# Reading a nanobody interface on a RecJ OB domain

The target is a RecJ OB domain-containing protein from Helicobacter, possibly just one domain of it. All structures and binding effects here are computed, and none is measured.

Target sequence: MLFKAQSLEVFFSPEFLELYAKGEPYGVGNPTPLFEVCAPLKSWRFLGRTGQHIELILEDHTALLVCKWWFCPPKHHIHFCPPNSLCLVGEFDPFDKELKCLEIKL

Starting nanobody: QVQLQESGGGLVQAGGSLRLSCAASGNTFNIDPMGWYRQAPGKEREFVAGISRSGGANYADSVKGRFTISRDNAKNTVYLQMNSLKPEDTAVYYCAVVQLVGGSSSNYNEYWGQGTQVTVSS

Folding the sequences together gives this model.
């Protein structure tokens, strides 16, 4: 199921965090929800010894959201142009309150 | 320390299928993303597919629709089902994992396997 976030602050609200936690554990038979997040890109950098991972920081008028894209396909790097907006799809990491990116909507 | 062992490579005719496996052993706590890369002779290593602990998967465009990544968290094993193989899929395939220190994405270790050869004849 894909949910569209209206603003970045949603991921930090007690209401969202409570609802997300009630859906745990996620796995077979209870798939992890996916979130679509569209916001300006503040900055990005390579992670990993050979740059195979990406950290993106999105920022709107409400909050900052750190996004990790483990094993990011290099073809996507051309789209990481601050301050342009990106639309990312991913899973929510409640431990760090970050997006785990899976895809980019172009 | 995490050790990765790939298996399942080999020689196959175009249009055929292979299934790769990669088992992680040792200190396997907090392995989250697992993935596959490949490197053909004279080319840069390229991303093939990745999968999160919860099962969220992503793929390189060149393999989307033909390859399927999956994982068995109880066995700390990631699989790559490769269908409709083409000669351009010929490469050494490497397993890679990220281990989150204390469960945090802000501090992590990376591990790579030794690779398994896949050869697709025309």
């Amino acid at each position: 199921m894909l949910f569209k976030a209206q603003s970045l602050e949603v991921f930090f609200s007690p209401e969202f965090l409570e609802l997300y936690a009630k859906g745990e554990p996620y796995g077979v038979g209870n798939p992890t929800p996916l979130f679509e997040v569209c916001a300006p890109l503040k900055s990005w950098r390579f992670l990993g010894r050979t740059g195979q991972h990406i950290e993106l920081i999105l920022e709107d008028h409400t909050a900052l959201l750190v996004c990790k894209w483990w094993f990011c396909p290099p073809k996507h790097h051309i789209h990481f142009c601050p301050p342009n907006s990106l639309c990312l799809v991913g899973e929510f990491d409640p431990f760090d309150k970050e997006l785990k990116c899976l895809e980019i909507k172009l | 320390q995490v050790q990765l062992q790939e298996s399942g490579g080999g020689l196959v005719q175009a249009g055929g299928s292979l299934r790769l496996s990669c088992a992680a052993s040792g200190n396997t706590f907090n392995i989250d993303p697992m993935g596959w890369y490949r490197q053909a002779p004279g080319k840069e290593r390229e991303f093939v597919a990745g999968i999160s602990r919860s099962g969220g998967a992503n793929y390189a465009d060149s393999v989307k629709g033909r390859f399927t990544i999956s994982r068995d968290n109880a066995k700390n094993t990631v699989y790559l089902q490769m269908n409709s193989l083409k000669p351009e899929d010929t490469a050494v395939y490497y397993c890679a994992v990220v281990q989150l220190v204390g469960g945090s994405s802000s501090n992590y270790n990376e591990y790579w396997g030794q690779g398994t050869q896949v050869t697709v004849s025309s």

Residues are numbered sequentially along each chain, not by an antibody scheme.

The starting binder surrounds target W70 and F71 with P33 of CDR1, framework residues Y37 and F47, and A96, V98 and Y108 of CDR3. Binder D32 and D61 form salt bridges with target K100 and K75, respectively, and CDR2 hydrogen-bonds to target E91. In CDR3, S104 and S105 meet the target around D96, while E110 reaches target R49, Q52 and H53.

Each design substitutes binder residues in the running best, initially this nanobody, and is compared with it.

## Design 1: S105L and Y108F

In CDR3, S105 hydrogen-bonds to target K68, D96 and E98, while Y108 bonds to target G48's backbone and touches W70. What does removing both hydroxyls do?

Prediction: The design ranks worse and is dropped. L105 keeps its backbone bonds but loses those of the side chain, and F108 lies against target L47, G48 and W70. The added nonpolar contact may not repay the lost bonds.

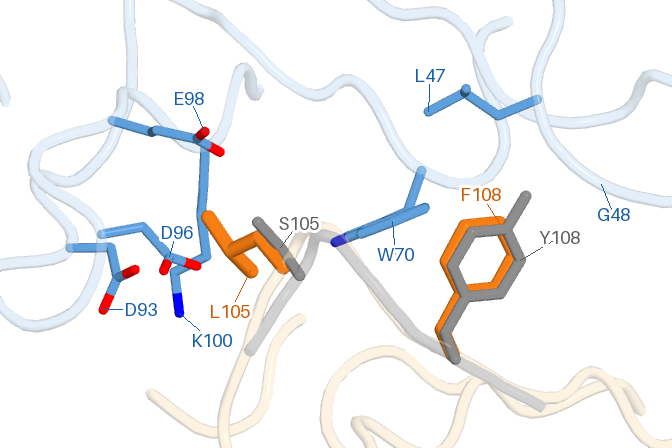
S105L and Y108F (old side chains gray, new ones orange) are shown with target residues in blue, including W70, D96 and E98. Throughout, dashed lines are the polar contacts of just the one model drawn; a bond that most other predictions lack is treated as absent in the text.

## Design 2: L100M and Y108D

CDR3's L100 only grazes target W70, which Y108 contacts along with G48. How do methionine and aspartate fare?

Prediction: Predicted affinity is lower, so neither is kept. M100 reaches target W70, but D108 finds no lasting partner and the binder shifts. A small acid probably cannot replace the ring here.

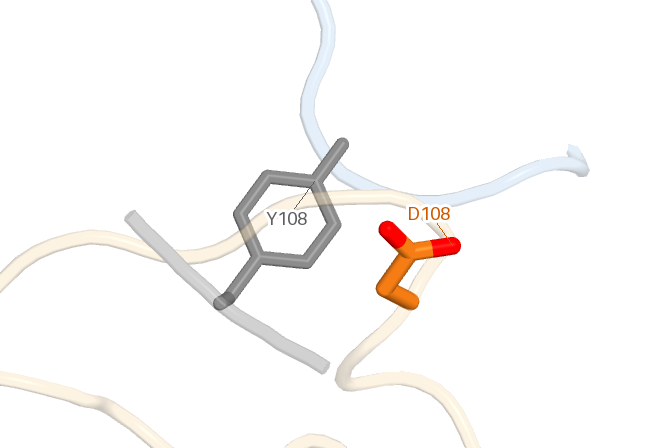
Y108D is shown with the old binder laid onto the new pose and no target residue near enough to draw.

## Design 3: G56V

The backbone of G56 in CDR2 hydrogen-bonds to target E91. What happens when it gains a side chain?

Prediction: The ranking is about level, and the running best stands. V56 exchanges that bond for contact with target L102, apparently an even trade.

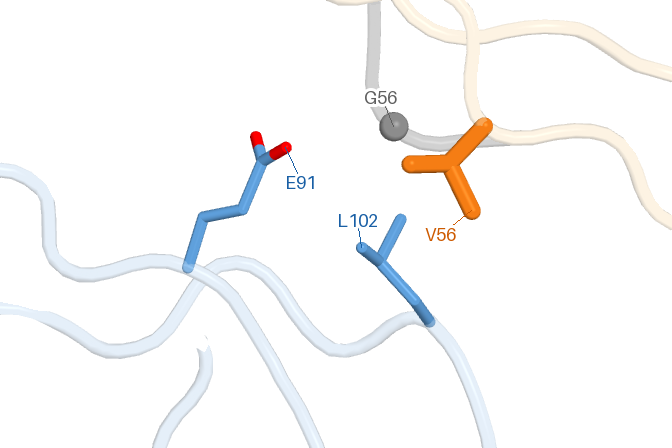
G56V is shown with target E91 and L102.

## Design 4: N58L and S105G

CDR2's N58 brushes target W69, F71 and L102, while CDR3's S105 bonds to target K68, D96 and E98. What follows from leucine and glycine?

Prediction: This is a poorer predicted binder and is set aside. Neither new residue holds onto the target, and binder S104 loses its bond to target D96. Disrupting this polar network is a plausible cause, though N58L may contribute.

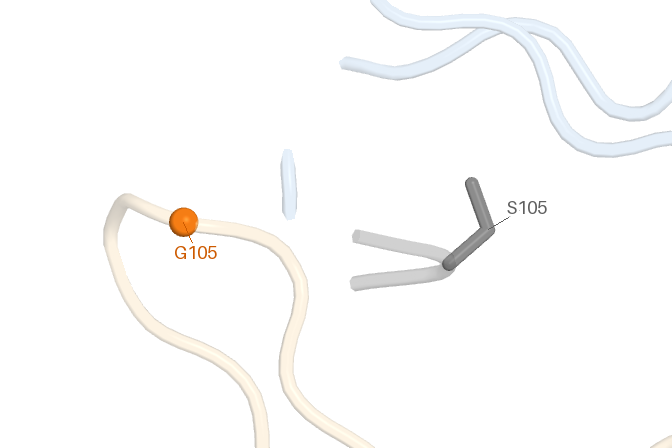
S105G is shown with the old binder laid onto the new pose, without any target residue in drawing range.

## Design 5: L100F and Y108F

L100 skims target W70, and Y108 contacts target W70 and G48. How does CDR3 do with phenylalanine at both positions?

Prediction: The pair is predicted to boost binding greatly, giving a new running best. Both rings rest against target W70, and F108 also covers target L47 and G48. Fuller burial of the tryptophan may explain the gain.

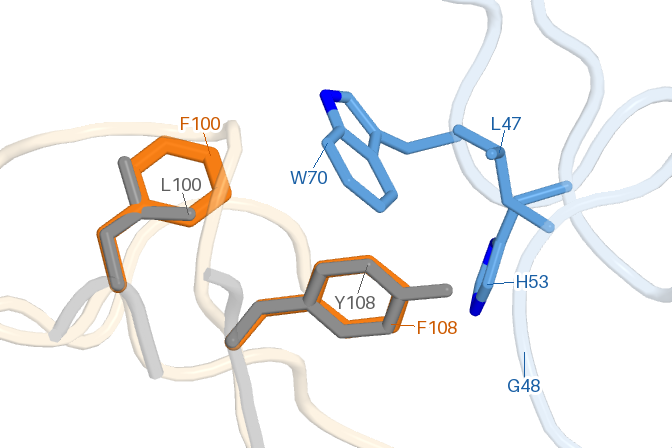
L100F and Y108F are shown with target L47, G48, H53 and W70.

## Design 6: V98W and E110K

In CDR3, V98 now nestles against target H53, W70 and F71, and E110 bonds to target H53 and the R49 backbone. What do added bulk and a reversed charge do?

Prediction: The design ranks far worse and is discarded. It cannot be placed reliably on the target. Crowding at 98, the positive charge at 110, or both could be responsible.

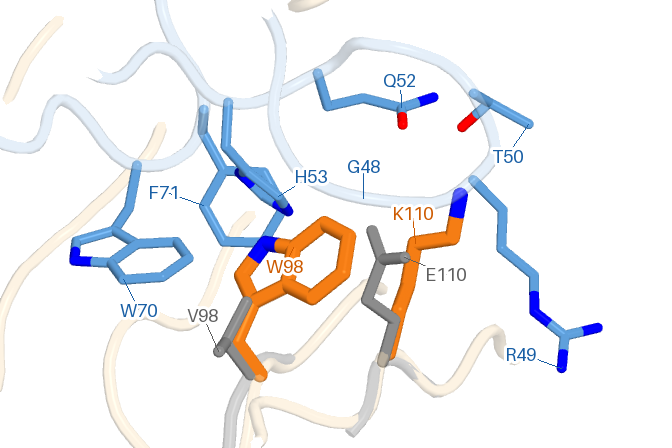
V98W and E110K are laid onto the earlier design's pose, near target R49, H53, W70 and F71.

## Design 7: S52T

S52 in CDR2 hydrogen-bonds to target E91. Does an extra methyl group matter?

Prediction: Predicted affinity is higher, and this becomes the running best. T52 keeps the bond and also touches target K100, so it probably adds packing at no polar cost.

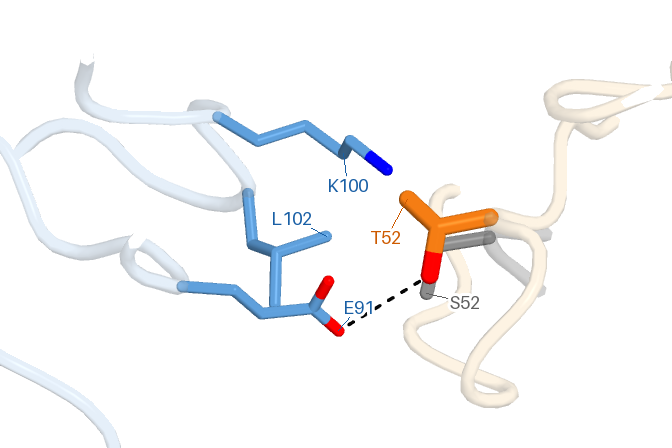
S52T is shown with target E91, K100 and L102.

## Design 8: F108Y

CDR3's F108 lies against target L47, G48 and W70. What does restoring the hydroxyl do?

Prediction: Predicted affinity is essentially unchanged, and F108 stays. Tyrosine regains the bond to target G48's backbone but gives up L47. Either ring seems to serve, suggesting that L100F supplied most of the gain in design 5.

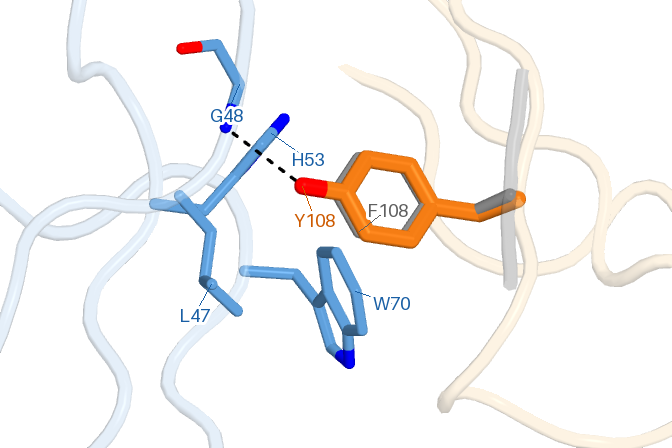
F108Y is shown with target L47, G48, H53 and W70.

## Design 9: S54N

CDR2's S54 hydrogen-bonds to target E91. How does an amide compare?

Prediction: It ranks about the same and is not adopted. N54 keeps the bond and touches target T32, so either small polar residue appears adequate.

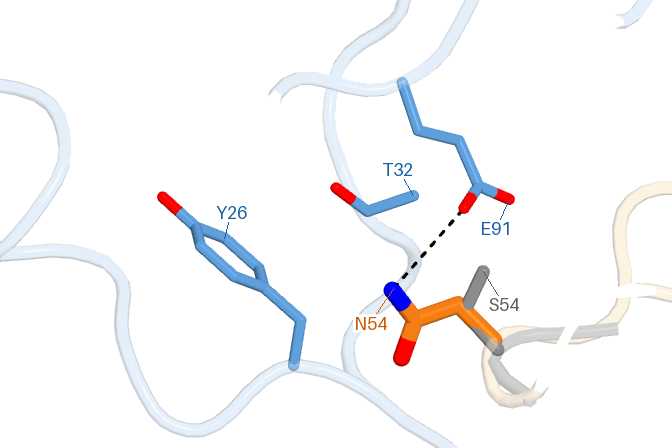
S54N is shown with target Y26, T32 and E91.

## Design 10: E110R

E110 in CDR3 touches target G48 and bonds to target H53 and the R49 backbone. What is the effect of arginine?

Prediction: This is a much poorer predicted binder, so E110 remains. The nanobody docks differently, with R110 beside target H77, I78 and C81. A long cation probably cannot reproduce glutamate's hydrogen bonds, which also fits design 6.

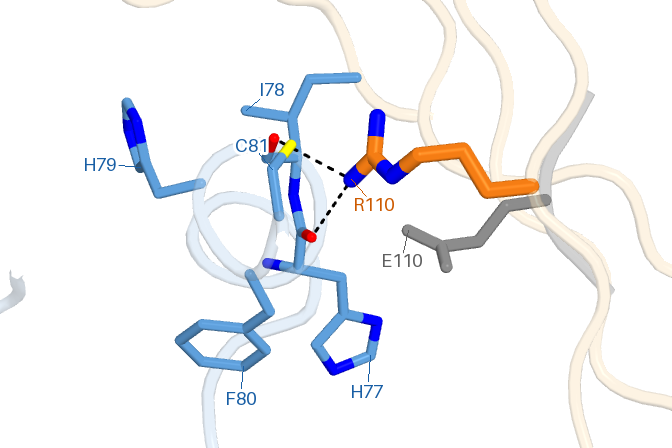
E110R is shown near target H77, I78 and C81, with the old binder laid onto the new pose.

## Design 11: S106N and F108G

In CDR3, S106 sits at the fringe of target K68, D96 and E98, while F108 covers target L47, G48 and W70. How do asparagine and glycine fare?

Prediction: Predicted affinity is far lower, and both are dropped. N106 bonds to target K68, but G108 has no stable contact and binder S104 leaves target F95 and D96. As in design 2, the missing ring is the likelier cause.

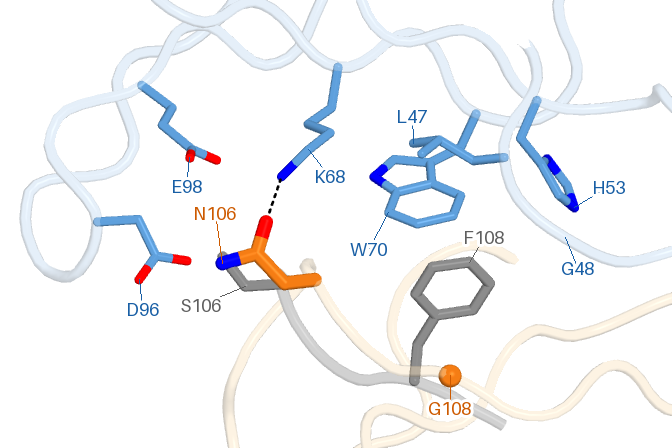
S106N and F108G are shown with target residues including L47, K68 and W70.

## Design 12: G35F

G35 in CDR1 makes only faint contact with target F71. What happens with a ring there?

Prediction: The substitution is predicted to diminish binding sharply and is not kept. F35 does meet target F71, but binder S54 loses its bond to target E91 and binder V98 parts from target H53. The bulk may push the surrounding interface out of place.

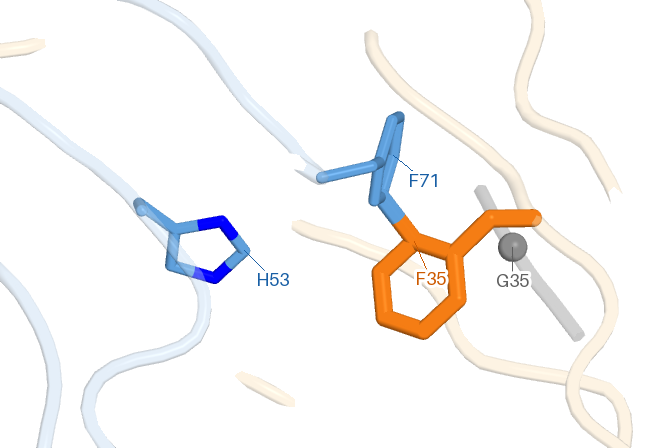
G35F is shown with target H53 and F71.

## Design 13: P33T and N58T

CDR1's P33 rests against target W70 and F71. CDR2's N58 now touches target P73 and bonds to target L102's backbone. What do two threonines do?

Prediction: The design is a better predicted binder and takes over as the running best. Both threonines keep their predecessors' partners. Elsewhere, binder Y37 bonds to target Q52, binder F108 reaches target H53, and binder E110 trades target G48 and R49 for T50. A subtle reseating may help, but neither substitution can be credited alone.

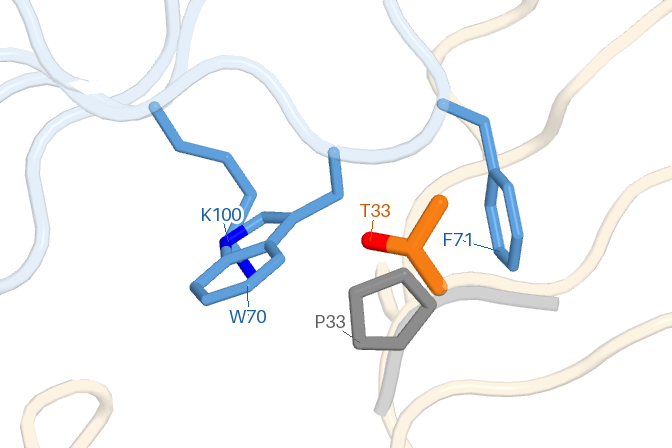
P33T is shown with target W70, F71 and K100.

## Design 14: V98K

CDR3's V98 sits among target H53, W70 and F71. How does lysine do here?

Prediction: It ranks far worse, and valine stays. No dependable binding arrangement emerges, probably because a long, charged chain fits badly in this snug aromatic site.

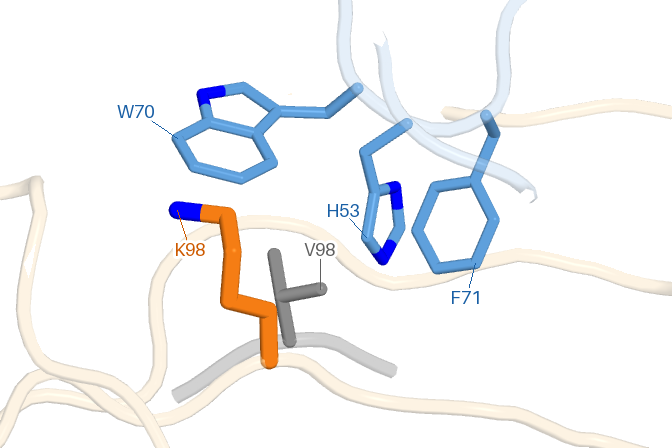
V98K is shown with target H53, W70 and F71.

## Design 15: Y59E and A96M

CDR2's Y59 grazes target K75, and CDR3's A96 touches target F71. What comes of glutamate and methionine?

Prediction: Predicted affinity is lower, leaving the running best in place. E59 forms no lasting salt bridge. M96 adds contact with target H53 while binder V98 loses it, so the larger residue may merely displace its neighbor.

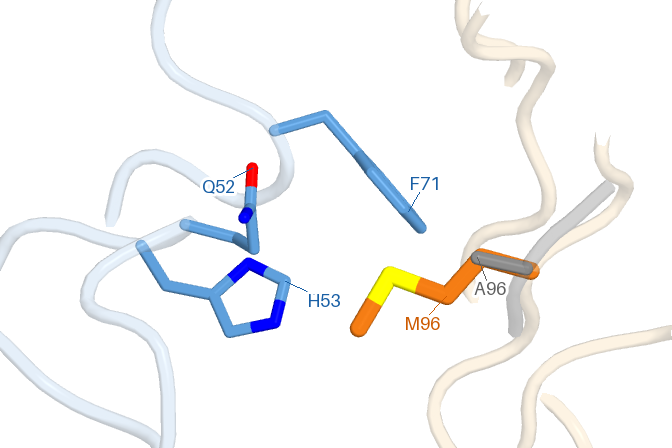
A96M is shown with target Q52, H53 and F71.

## Design 16: D32L and S104K

CDR1's D32 forms a salt bridge with target K100, while CDR3's S104 touches target F95 and bonds to D96. What do leucine and lysine do?

Prediction: The pair is predicted to diminish binding severely and is discarded. The binder's position becomes uncertain. Losing the salt bridge or crowding serine's place could each explain this.

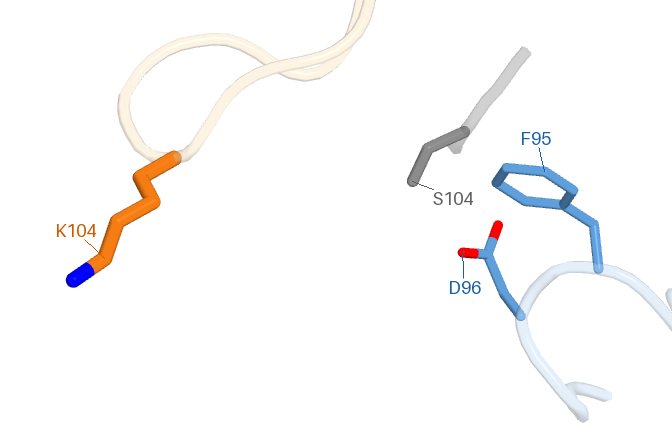
S104K is laid onto the earlier design's pose beside target F95 and D96.

## Design 17: G102N and E110L

In CDR3, G102 skims target F95, and E110 bonds to target T50 and H53. How do asparagine and leucine compare?

Prediction: The design ranks worse, so neither carries forward. N102 remains peripheral. L110 touches target H53 but cannot form glutamate's side-chain bonds, the likelier source of the loss.

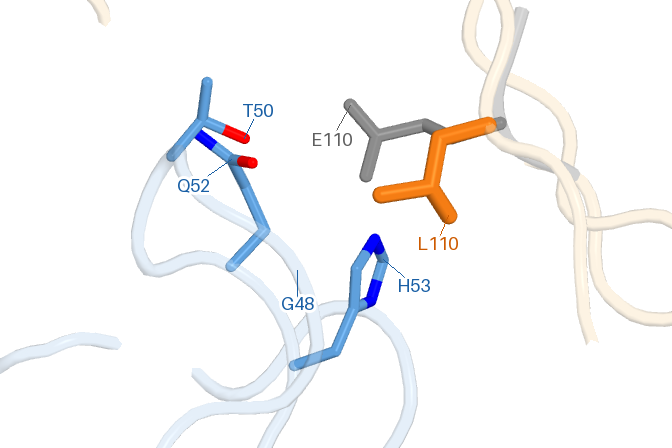
E110L is shown with target G48, T50, Q52 and H53.

## Design 18: A57T

A57 in CDR2 lightly brushes target L102. What does threonine change?

Prediction: Predicted affinity holds about steady, and A57 is retained. Binder G56 regains a backbone bond to target E91, but T57 itself stays marginal, which may explain the indifference.

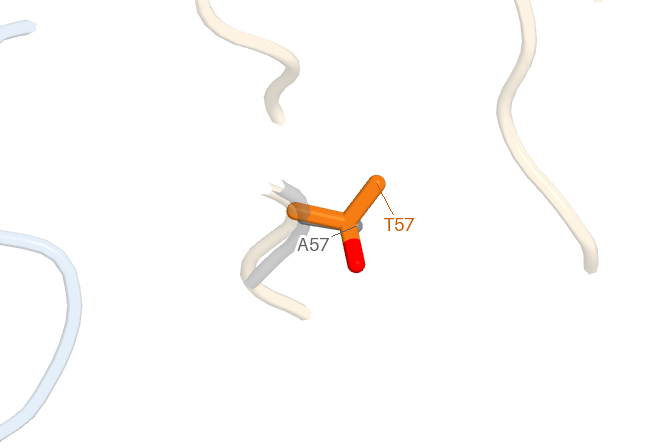
A57T is shown with no target residue close enough to draw.

## Design 19: V98F and S104M

In CDR3, V98 contacts target H53, W70 and F71, and S104 contacts target F95 and D96. What follows from enlarging both?

Prediction: This is a far poorer predicted binder and is dropped. Its placement on the target is unresolved. Every larger residue tried at either position accompanies this result, suggesting limited room, though only V98K is tested alone.

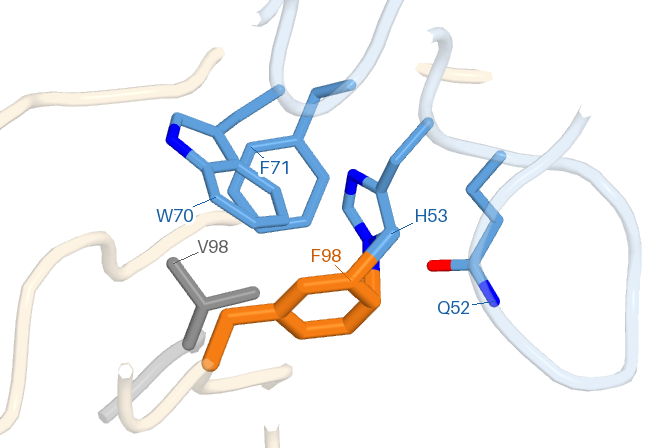
V98F is shown with target Q52, H53, W70 and F71.

## The overall best

Design 13 is the overall best, carrying P33T, S52T, N58T, L100F and Y108F. It is a far better predicted binder than the start, with a confidently modelled interface.

Final nanobody: QVQLQESGGGLVQAGGSLRLSCAASGNTFNIDTMGWYRQAPGKEREFVAGITRSGGATYADSVKGRFTISRDNAKNTVYLQMNSLKPEDTAVYYCAVVQFVGGSSSNFNEYWGQGTQVTVSS

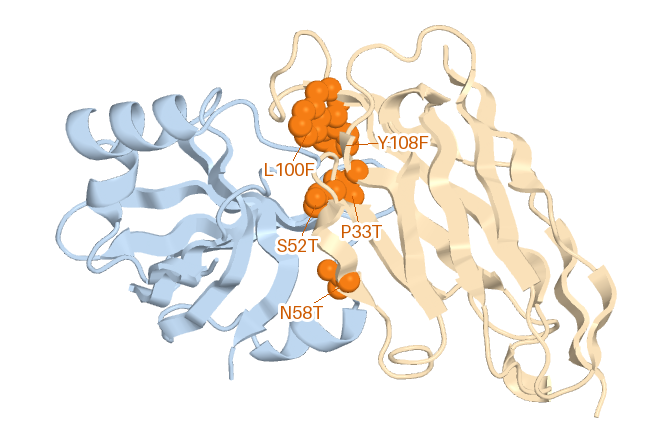
The final complex shows the target in pale blue, the binder in pale orange, and side chains that differ from the start as orange spheres.

## What this target wants

The predictions favor a close fit around target W70 and F71. Binder position 100 does well with phenylalanine, and 108 with phenylalanine or tyrosine. Compact residues suit the space nearby: T33, G35, A96 and especially V98.

Around that core, the predictions favor polar partners. Binder T52 and serine or asparagine at 54 serve target E91, while binder E110 serves target T50 and H53. On evidence from paired substitutions only, they also favor keeping binder S104 and S105 by target D96, T58 by target L102, and D32 opposite target K100. Binder positions 56 and 57 appear tolerant.

The changes to avoid, by these predictions, are bulk at binder positions 35 and 98, positive charge at 98 or 110, and probably loss of the ring at 108 or of the polar bonds at 105 and 110.